The target was the ComEA family DNA-binding protein from Evtepia gabavorous.

Target sequence: MTKNPTAQTSQPVEEPEAPGMLEGEVLDLNTATLSDLMRLPGIGEKKGSAILAWRQEKGGFSAVEELLEVKGIGEATLERLRPYVTVGVPAVEKGGDHGTDSGG

Starting antibody Fv, with heavy (H:) and light (L:) chains each numbered sequentially: VH: EVQLEESGPELVKPGASVKISCKASGYTFTQHAINWLRQKPGQGLEWIGWVRTRNTRYNEKFKDKATLTADTSSSIVYMHLSSLTSDDNAVYFCTRYNGRGQFDYWGEGTLLTVSS VL: DILMTQTPLSLPVSLGDQASISCRSSQSLQLSTGINLLEWYLQKPGQSPTLLIYKASDLESGVPDRFSGSGSGTDFTLKISRVEAEDLGVYYCFQHLYNPPTFGAGTKLEVK

This is the structural model for those sequences.
Amino acid sequence: MTKNPTAQTSQPVEEPEAPGMLEGEVLDLNTATLSDLMRLPGIGEKKGSAILAWRQEKGGFSAVEELLEVKGIGEATLERLRPYVTVGVPAVEKGGDHGTDSGG
Amino acid sequence: EVQLEESGPELVKPGASVKISCKASGYTFTQHAINWLRQKPGQGLEWIGWVRTRNTRYNEKFKDKATLTADTSSSIVYMHLSSLTSDDNAVYFCTRYNGRGQFDYWGEGTLLTVSS
Amino acid sequence: DILMTQTPLSLPVSLGDQASISCRSSQSLQLSTGINLLEWYLQKPGQSPTLLIYKASDLESGVPDRFSGSGSGTDFTLKISRVEAEDLGVYYCFQHLYNPPTFGAGTKLEVK
């Protein structure tokens, strides 16, 4: 199913920065499946499940920093993940659409 | 109120292409991915893919058939379907993901008929 | 792809009857946390689908409590305690734990 089926068996044993991610790929935390999340560095089935469970309980992520509330994700892990994850642009009363594009 | 307005029915010849649209209103367009689903006559639902701004995800089954784009300035999502055959006869729905990955708002569906 | 097998495909009932619809997935939909990512949608005649149940057993807001969902892992059931006319249509189970997200083939609930 994943875009990795044929490619994953050829990847080296070393831990590349993001071995399952395409170049330039950014995952939306609110649309990602478990398979998507497990392609993130340091995220296996347990942490991926925890992300999805948190998402179900809270109704979605409003900021990538909310990953710190997920069991097993600390600041070091969050900093590894930042280049590869996004949430949508939050709803704003006014200036929140400041021209920043957080992962669209 | 959140609304998804799909373009109207399409009647096309085999081998042609078609571009179906879904205009979103009532929410911040860039916050939610828009999904496309296919429902062939008398059959169930199949997920085609989603688009949010420049990000897309496709069901591998459809990646050579469908291309999804979004125009953020107009809040319209487009699905381009190529090399049409009668196998593409279906109603195509756009629907919005919420923060849990659920489909919370739906278009009315666009009927595509491929006929010679 | 995750295969979602619904039974029966057609379920004729009299109004007021109990209805029971089964969904079986080819892989477990249970997260390591215990949550089952299985949803039920209803498509009424001539309409777009709407969400009824998520997390296998949680009712979406506004869904009557005559609907219930149960099951875990690979086996899930939707029940309607007393079928009403507005319940008629096609019921789909849906998973979005693995790519691609997939639906069951649907169960048509119709009057005998």

All structures and binding outcomes here were computed, not measured.

The first design combined H:R52K and H:N55F in CDR-H2. H:Arg52 had packed against the target's Asp28 and formed a salt bridge with it, while H:Asn55 grazed Val26 (residues without a prefix are the target's). I'd call the pair a winner for predicted binding, and it became the incumbent. The lysine kept the salt bridge, the phenylalanine brushed Val26 and Pro90, and the pose shifted, with H:Gln102 gaining a hydrogen bond to Gln56. That bond may have helped, but neither substitution could be credited alone.

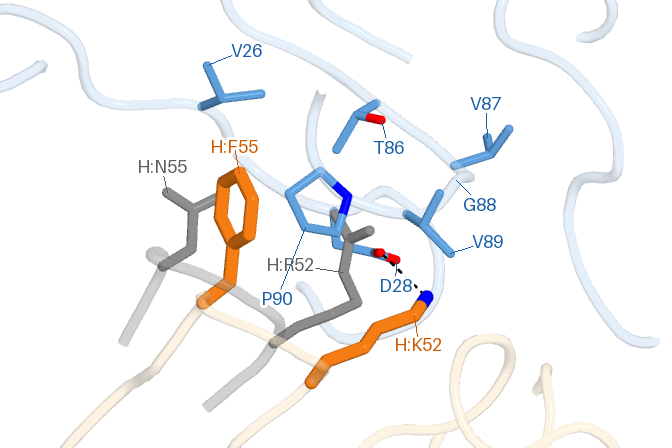
H:R52K and H:N55F near Val26, Asp28 and Pro90, with old side chains in gray, new ones in orange and target residues in blue. The close-ups each come from a single predicted structure, whose polar contacts are dashed; the text counts only contacts that most of the models share.

Next came L:L97E in CDR-L3, where the leucine had packed against Leu34 and shared a backbone hydrogen bond with it. Predicted binding deteriorated sharply versus the incumbent. No reliable pose emerged, plausibly because a charged carboxylate is costly to bury against a hydrophobic helix residue.

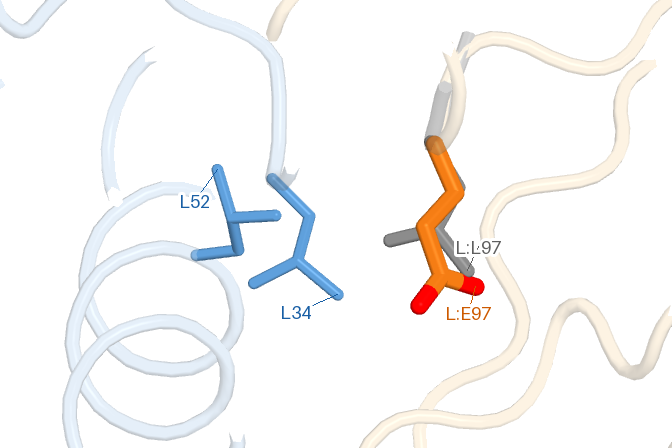
L:L97E overlaid on the earlier pose, near Leu34 and Leu52.

The third design tried L:L97Y at the same Leu34 contact, along with L:L31S in CDR-L1, whose leucine had rested on Ser49, Leu52 and Ala53. Predicted affinity after these substitutions was greatly reduced. The complex could not be modelled with confidence. Serine may have given up too much hydrophobic surface, tyrosine may have been too bulky, or both.

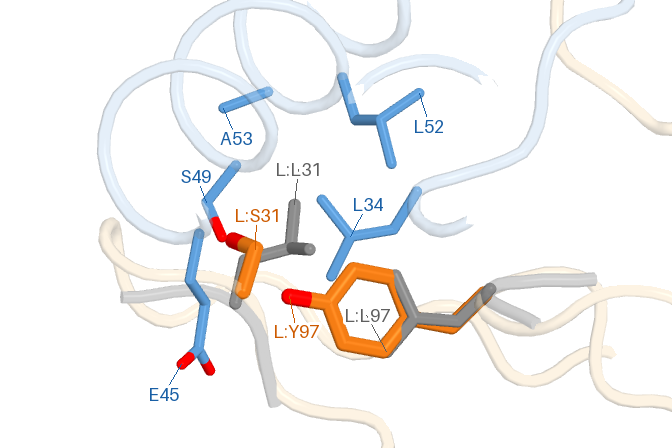
L:L97Y and L:L31S overlaid on the earlier pose, near Leu34, Ser49, Leu52 and Ala53.

L:L97I then offered Leu34 an isomer of the leucine it had been touching. With this substitution, the predicted verdict was improvement, and the design took over as incumbent. Isoleucine preserved both the packing and the backbone bond. The pose shifted, costing the H:Gln102 bond to Gln56 and the L:Leu31 contact with Ala53. The contacts did not explain the gain, though a beta-branched side chain may have suited the loop's shape.

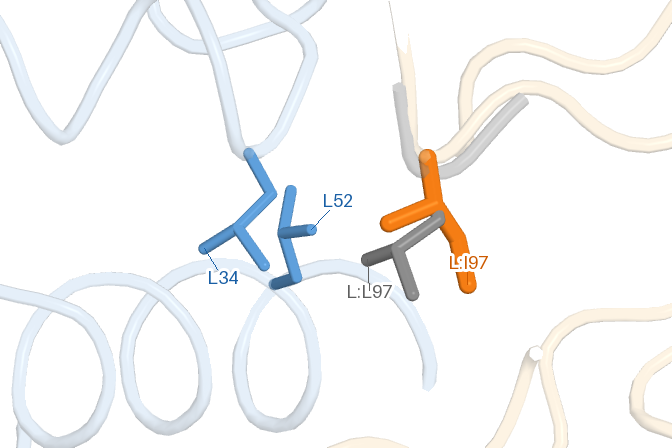
L:L97I beside Leu34 and Leu52.

The following design paired H:F55L with L:Y98W. In the incumbent, H:Phe55 lay against Val26, and L:Tyr98 only skimmed Thr33, Leu34 and Ser35. I'd call this one a predicted winner, and both substitutions were carried forward. The tryptophan packed on Leu34, while the leucine lightly touched Val26, Asp28 and Thr86. L:His96 gained packing and a hydrogen bond at Thr31, and L:Asn99 a backbone bond to Ser35, although H:Lys52 lost contact with Gly88. A larger ring covering Leu34 was an appealing explanation, but it was not tested separately.

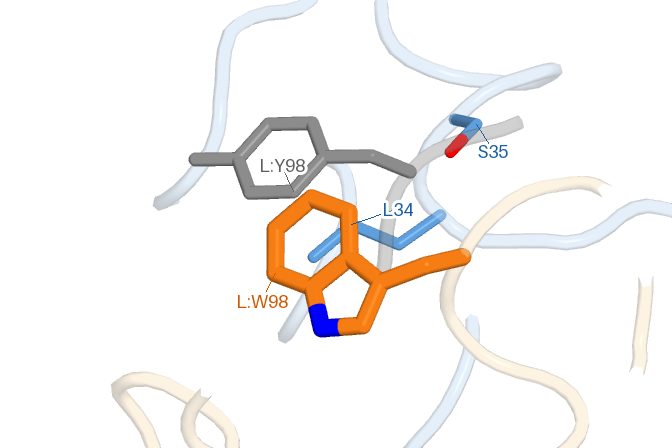
L:Y98W beside Leu34 and Ser35.

H:G99S and L:P101L followed. The glycine had faint contacts with Asn30, Arg55, Gly59 and Gly60, and the proline had no consistent partner. Predicted binding held steady, so the incumbent stayed. The serine packed on Asn30 and Arg55 and made a backbone bond to the latter, while the leucine grazed Thr33. However, L:Leu37 lost Leu52 and L:His96 lost Thr31, so gains and losses may have cancelled.

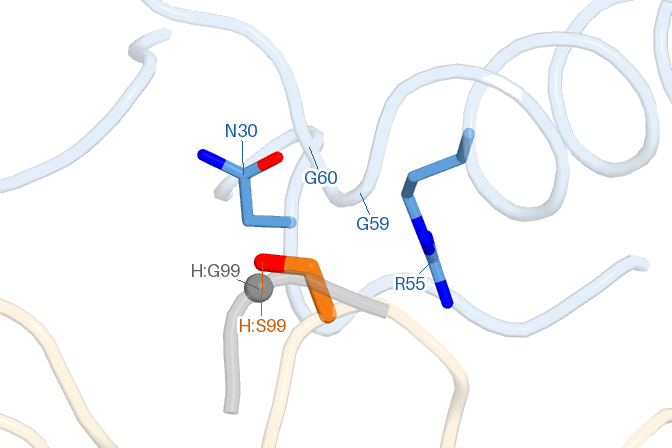
H:G99S among Asn30, Arg55, Gly59 and Gly60.

Another design joined H:N98T, at a residue that just reached Asn30, with L:L31N, at the leucine covering Ser49, Leu52 and Ala53. Predicted affinity fell steeply. Without a trustworthy pose, I could only suspect that a polar amide was a poor replacement on that largely nonpolar helix face. The CDR-H3 change could also have contributed.

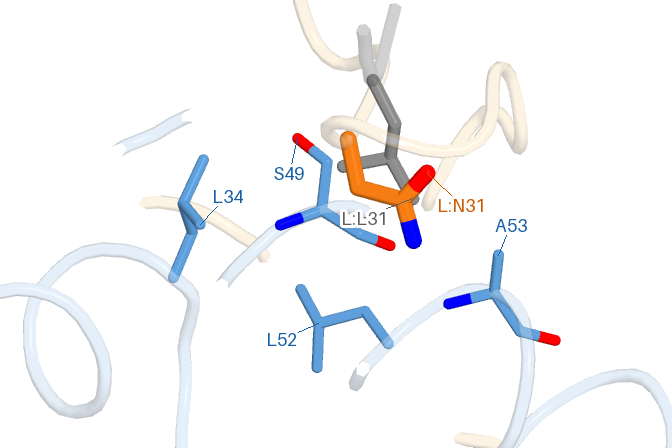
L:L31N overlaid on the earlier pose, near Leu34, Ser49, Leu52 and Ala53.

H:A33N and H:K52A were tried together. The alanine had been at the edge of Thr31, and the lysine had packed and paired with Asp28. The predicted verdict was severe impairment. No confident complex was found. Removing the positive partner of Asp28 was a likely cause, though the larger asparagine might also have crowded Thr31.

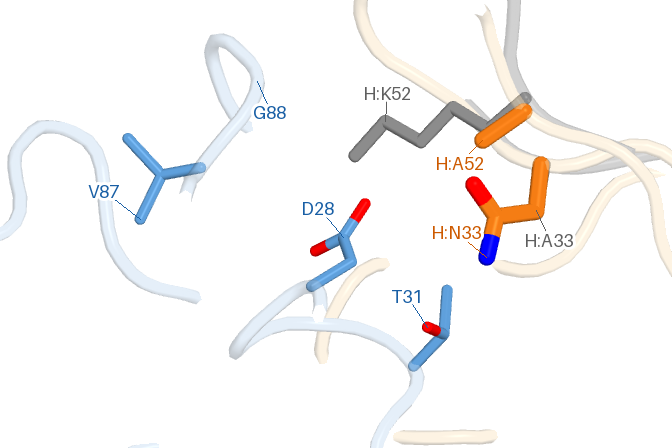
H:K52A and H:A33N overlaid on the earlier pose, near Asp28 and Thr31.

Then came H:R57W with L:L31M. H:Arg57 had formed a salt bridge with Asp36 while sitting near the like-charged Arg39, and L:Leu31 still covered Ser49, Leu52 and Ala53. I'd call the combination a heavy loser for predicted binding. It gave no dependable pose. Tryptophan would relieve any repulsion from Arg39, but at the price of the salt bridge. Methionine, though hydrophobic, may also have fitted less well than branched leucine.

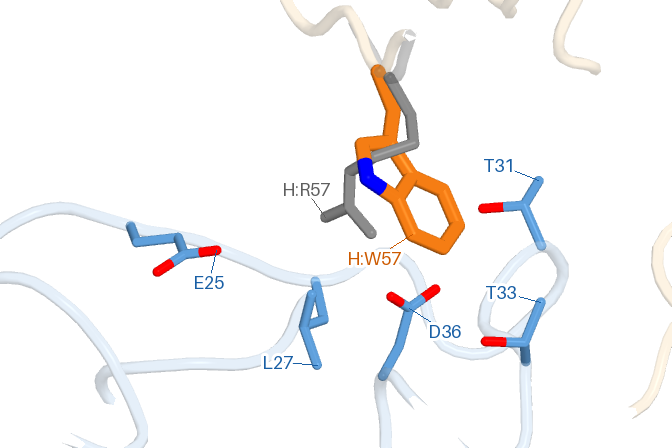
H:R57W overlaid on the earlier pose, near Glu25, Leu27, Thr33 and Asp36.

H:R100F changed a CDR-H3 arginine that packed on Gln56 and Gly59 and hydrogen-bonded to Gln56 through its backbone. Modelled binding stayed level with the incumbent, which was retained. Phenylalanine reproduced those contacts, although L:His96 let go of Thr31. The position appeared to rely on its backbone and packing more than on a positive charge.

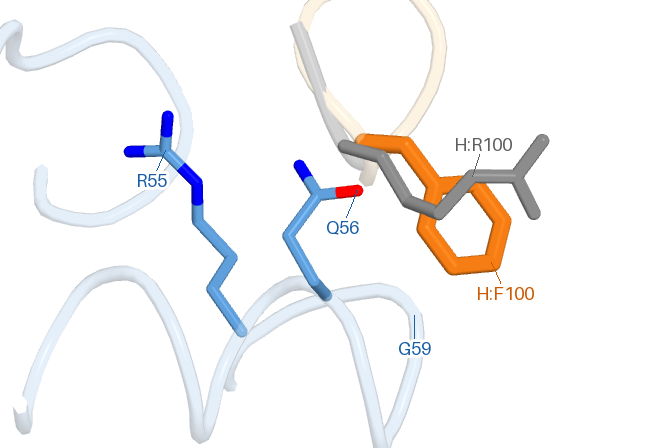
H:R100F near Arg55, Gln56 and Gly59, with the old binder overlaid on the new pose.

The next pair was L:I35V and L:H96S. The isoleucine had packed on Ala53, and the histidine had touched Thr31 and Thr33, hydrogen-bonding to the Thr31 backbone. Predicted affinity was essentially unchanged, and neither substitution was kept. Valine only brushed Ala53, and serine only brushed Thr33. Since both contacts could thin out at little cost, they were probably secondary.

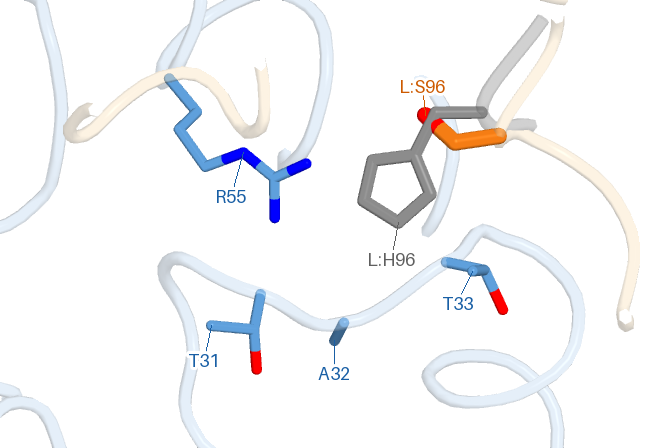
L:H96S near Thr31, Ala32, Thr33 and Arg55.

H:A33G and H:R100L altered the alanine bordering Thr31 and the arginine lying on Gln56 and Gly59. With both introduced, the predicted verdict was impairment. The leucine kept the arginine's contacts and added Arg55, but the glycine had no stable contact. Elsewhere, L:Thr33 lost Ser49, L:Leu37 lost Leu52, and L:His96 lost its bond to Thr31. Given that phenylalanine had been tolerated at H:100, a lost charge seemed less likely to blame than leucine's shape or glycine's flexibility.

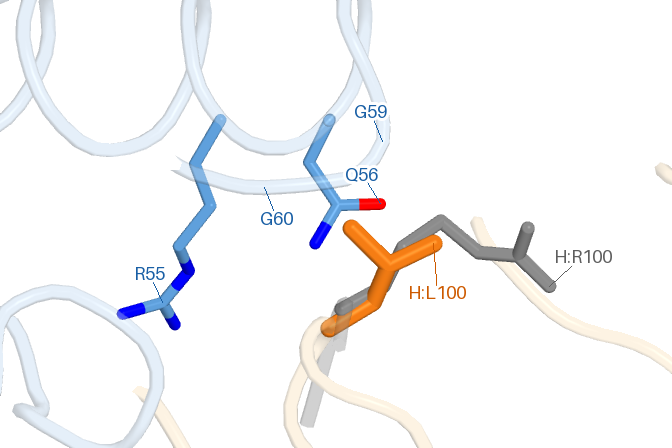
H:R100L near Arg55, Gln56, Gly59 and Gly60, with the old binder overlaid on the new pose.

H:R100K revisited the Gln56 and Gly59 contact, this time with L:I97L, which reverted the isoleucine that packed on Leu34 and made backbone bonds to Leu34 and Ser35. I'd call this design a loser for predicted binding. Both new residues kept their predecessors' contacts, but L:Ser32 lost its side-chain bond to Ser49, and L:Thr33 its packing there. The result agreed with the earlier preference for isoleucine, although the lysine could not be excluded as a cause.

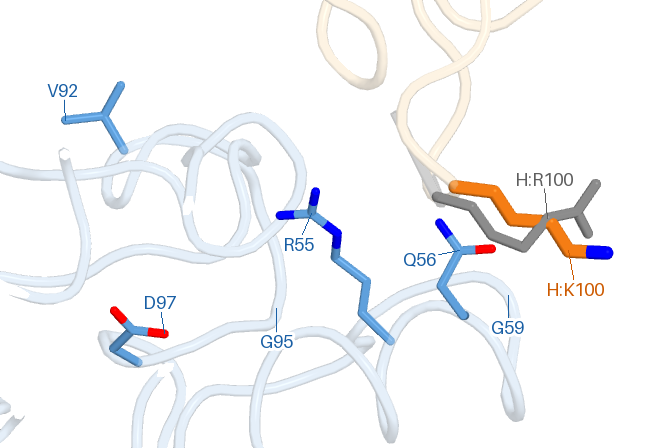
H:R100K near Arg55, Gln56 and Gly59.

L:Y54Q replaced a framework tyrosine that made only glancing contact with Gln56. Predicted binding held about even with the incumbent, which remained in place. Glutamine touched Gln56 just as lightly, and L:His96 again lost Thr31. The aromatic ring probably contributed little at this edge of the interface.

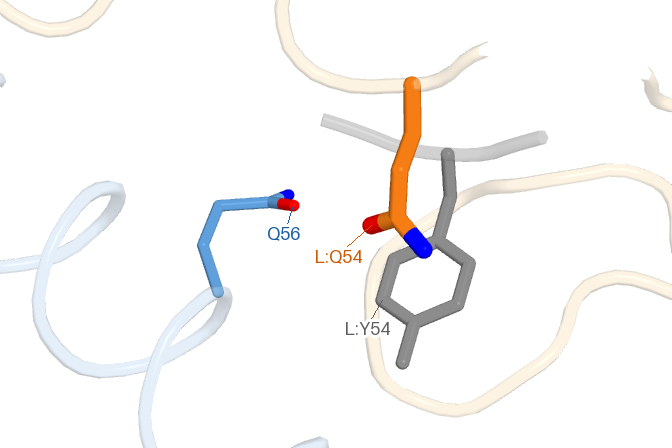
L:Y54Q beside Gln56.

L:Y54N altered that same tyrosine beside Gln56, together with L:S32M, at a serine that bonded to Ser49 through both backbone and side chain. Predicted affinity barely moved, and the incumbent stood. The asparagine had no lasting target contact. Methionine kept the backbone bond and packed against Glu45 and Lys46, perhaps making up for the missing hydroxyl.

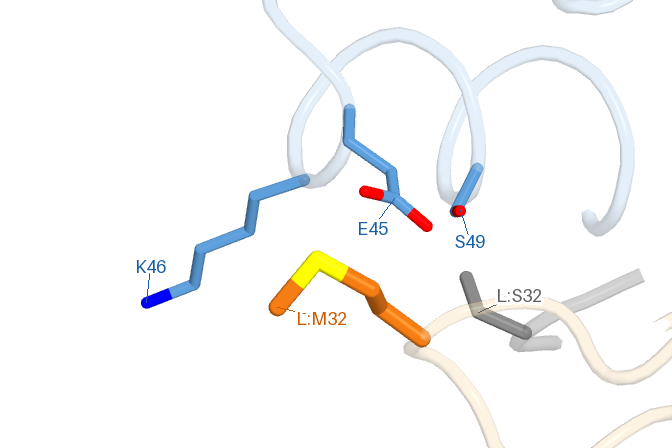
L:S32M near Glu45, Lys46 and Ser49.

The best design overall was the fifth, which carried H:R52K, H:N55L, L:L97I and L:Y98W relative to the start. It had a confidently modelled interface and was predicted to bind far better than the starting antibody.

Final sequence: VH: EVQLEESGPELVKPGASVKISCKASGYTFTQHAINWLRQKPGQGLEWIGWVKTRLTRYNEKFKDKATLTADTSSSIVYMHLSSLTSDDNAVYFCTRYNGRGQFDYWGEGTLLTVSS VL: DILMTQTPLSLPVSLGDQASISCRSSQSLQLSTGINLLEWYLQKPGQSPTLLIYKASDLESGVPDRFSGSGSGTDFTLKISRVEAEDLGVYYCFQHIWNPPTFGAGTKLEVK

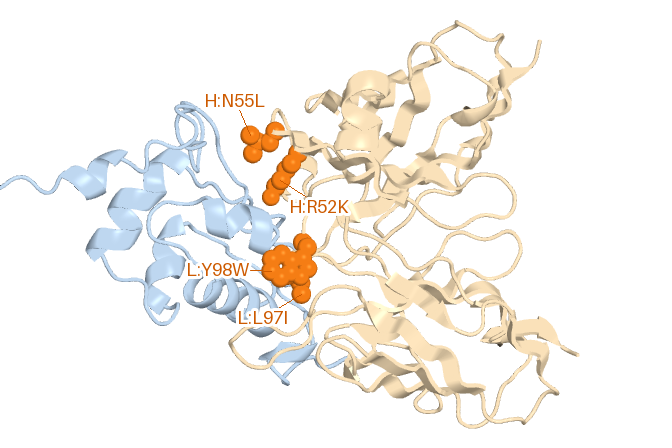
The whole final complex, with the target in pale blue, the binder in pale orange and side chains differing from the start as orange spheres.

For this target, the predictions favored hydrophobic cover over Leu34: isoleucine at L:97, with tryptophan beside it at L:98 in the best design. CDR-L3 also supplied backbone bonds to Leu34 and Ser35, and L:Asn99 bonded to Thr33 and Asp36. They favored keeping leucine at L:31 against Ser49, Leu52 and Ala53, and positive side chains at H:52 and H:57 opposite Asp28 and Asp36. Every design that replaced that leucine or removed either charge fared far worse, though each carried a second substitution.

H:Trp50 and H:Tyr97 packed on Thr31 but were never varied. At H:100, either arginine or phenylalanine served against Gln56 and Gly59, while L:32, L:35, L:54 and L:96 tolerated the changes tried. The clearest thing to avoid was a negative charge beside Leu34. The predictions also gave no reward for merely adding contacts when packing elsewhere was lost.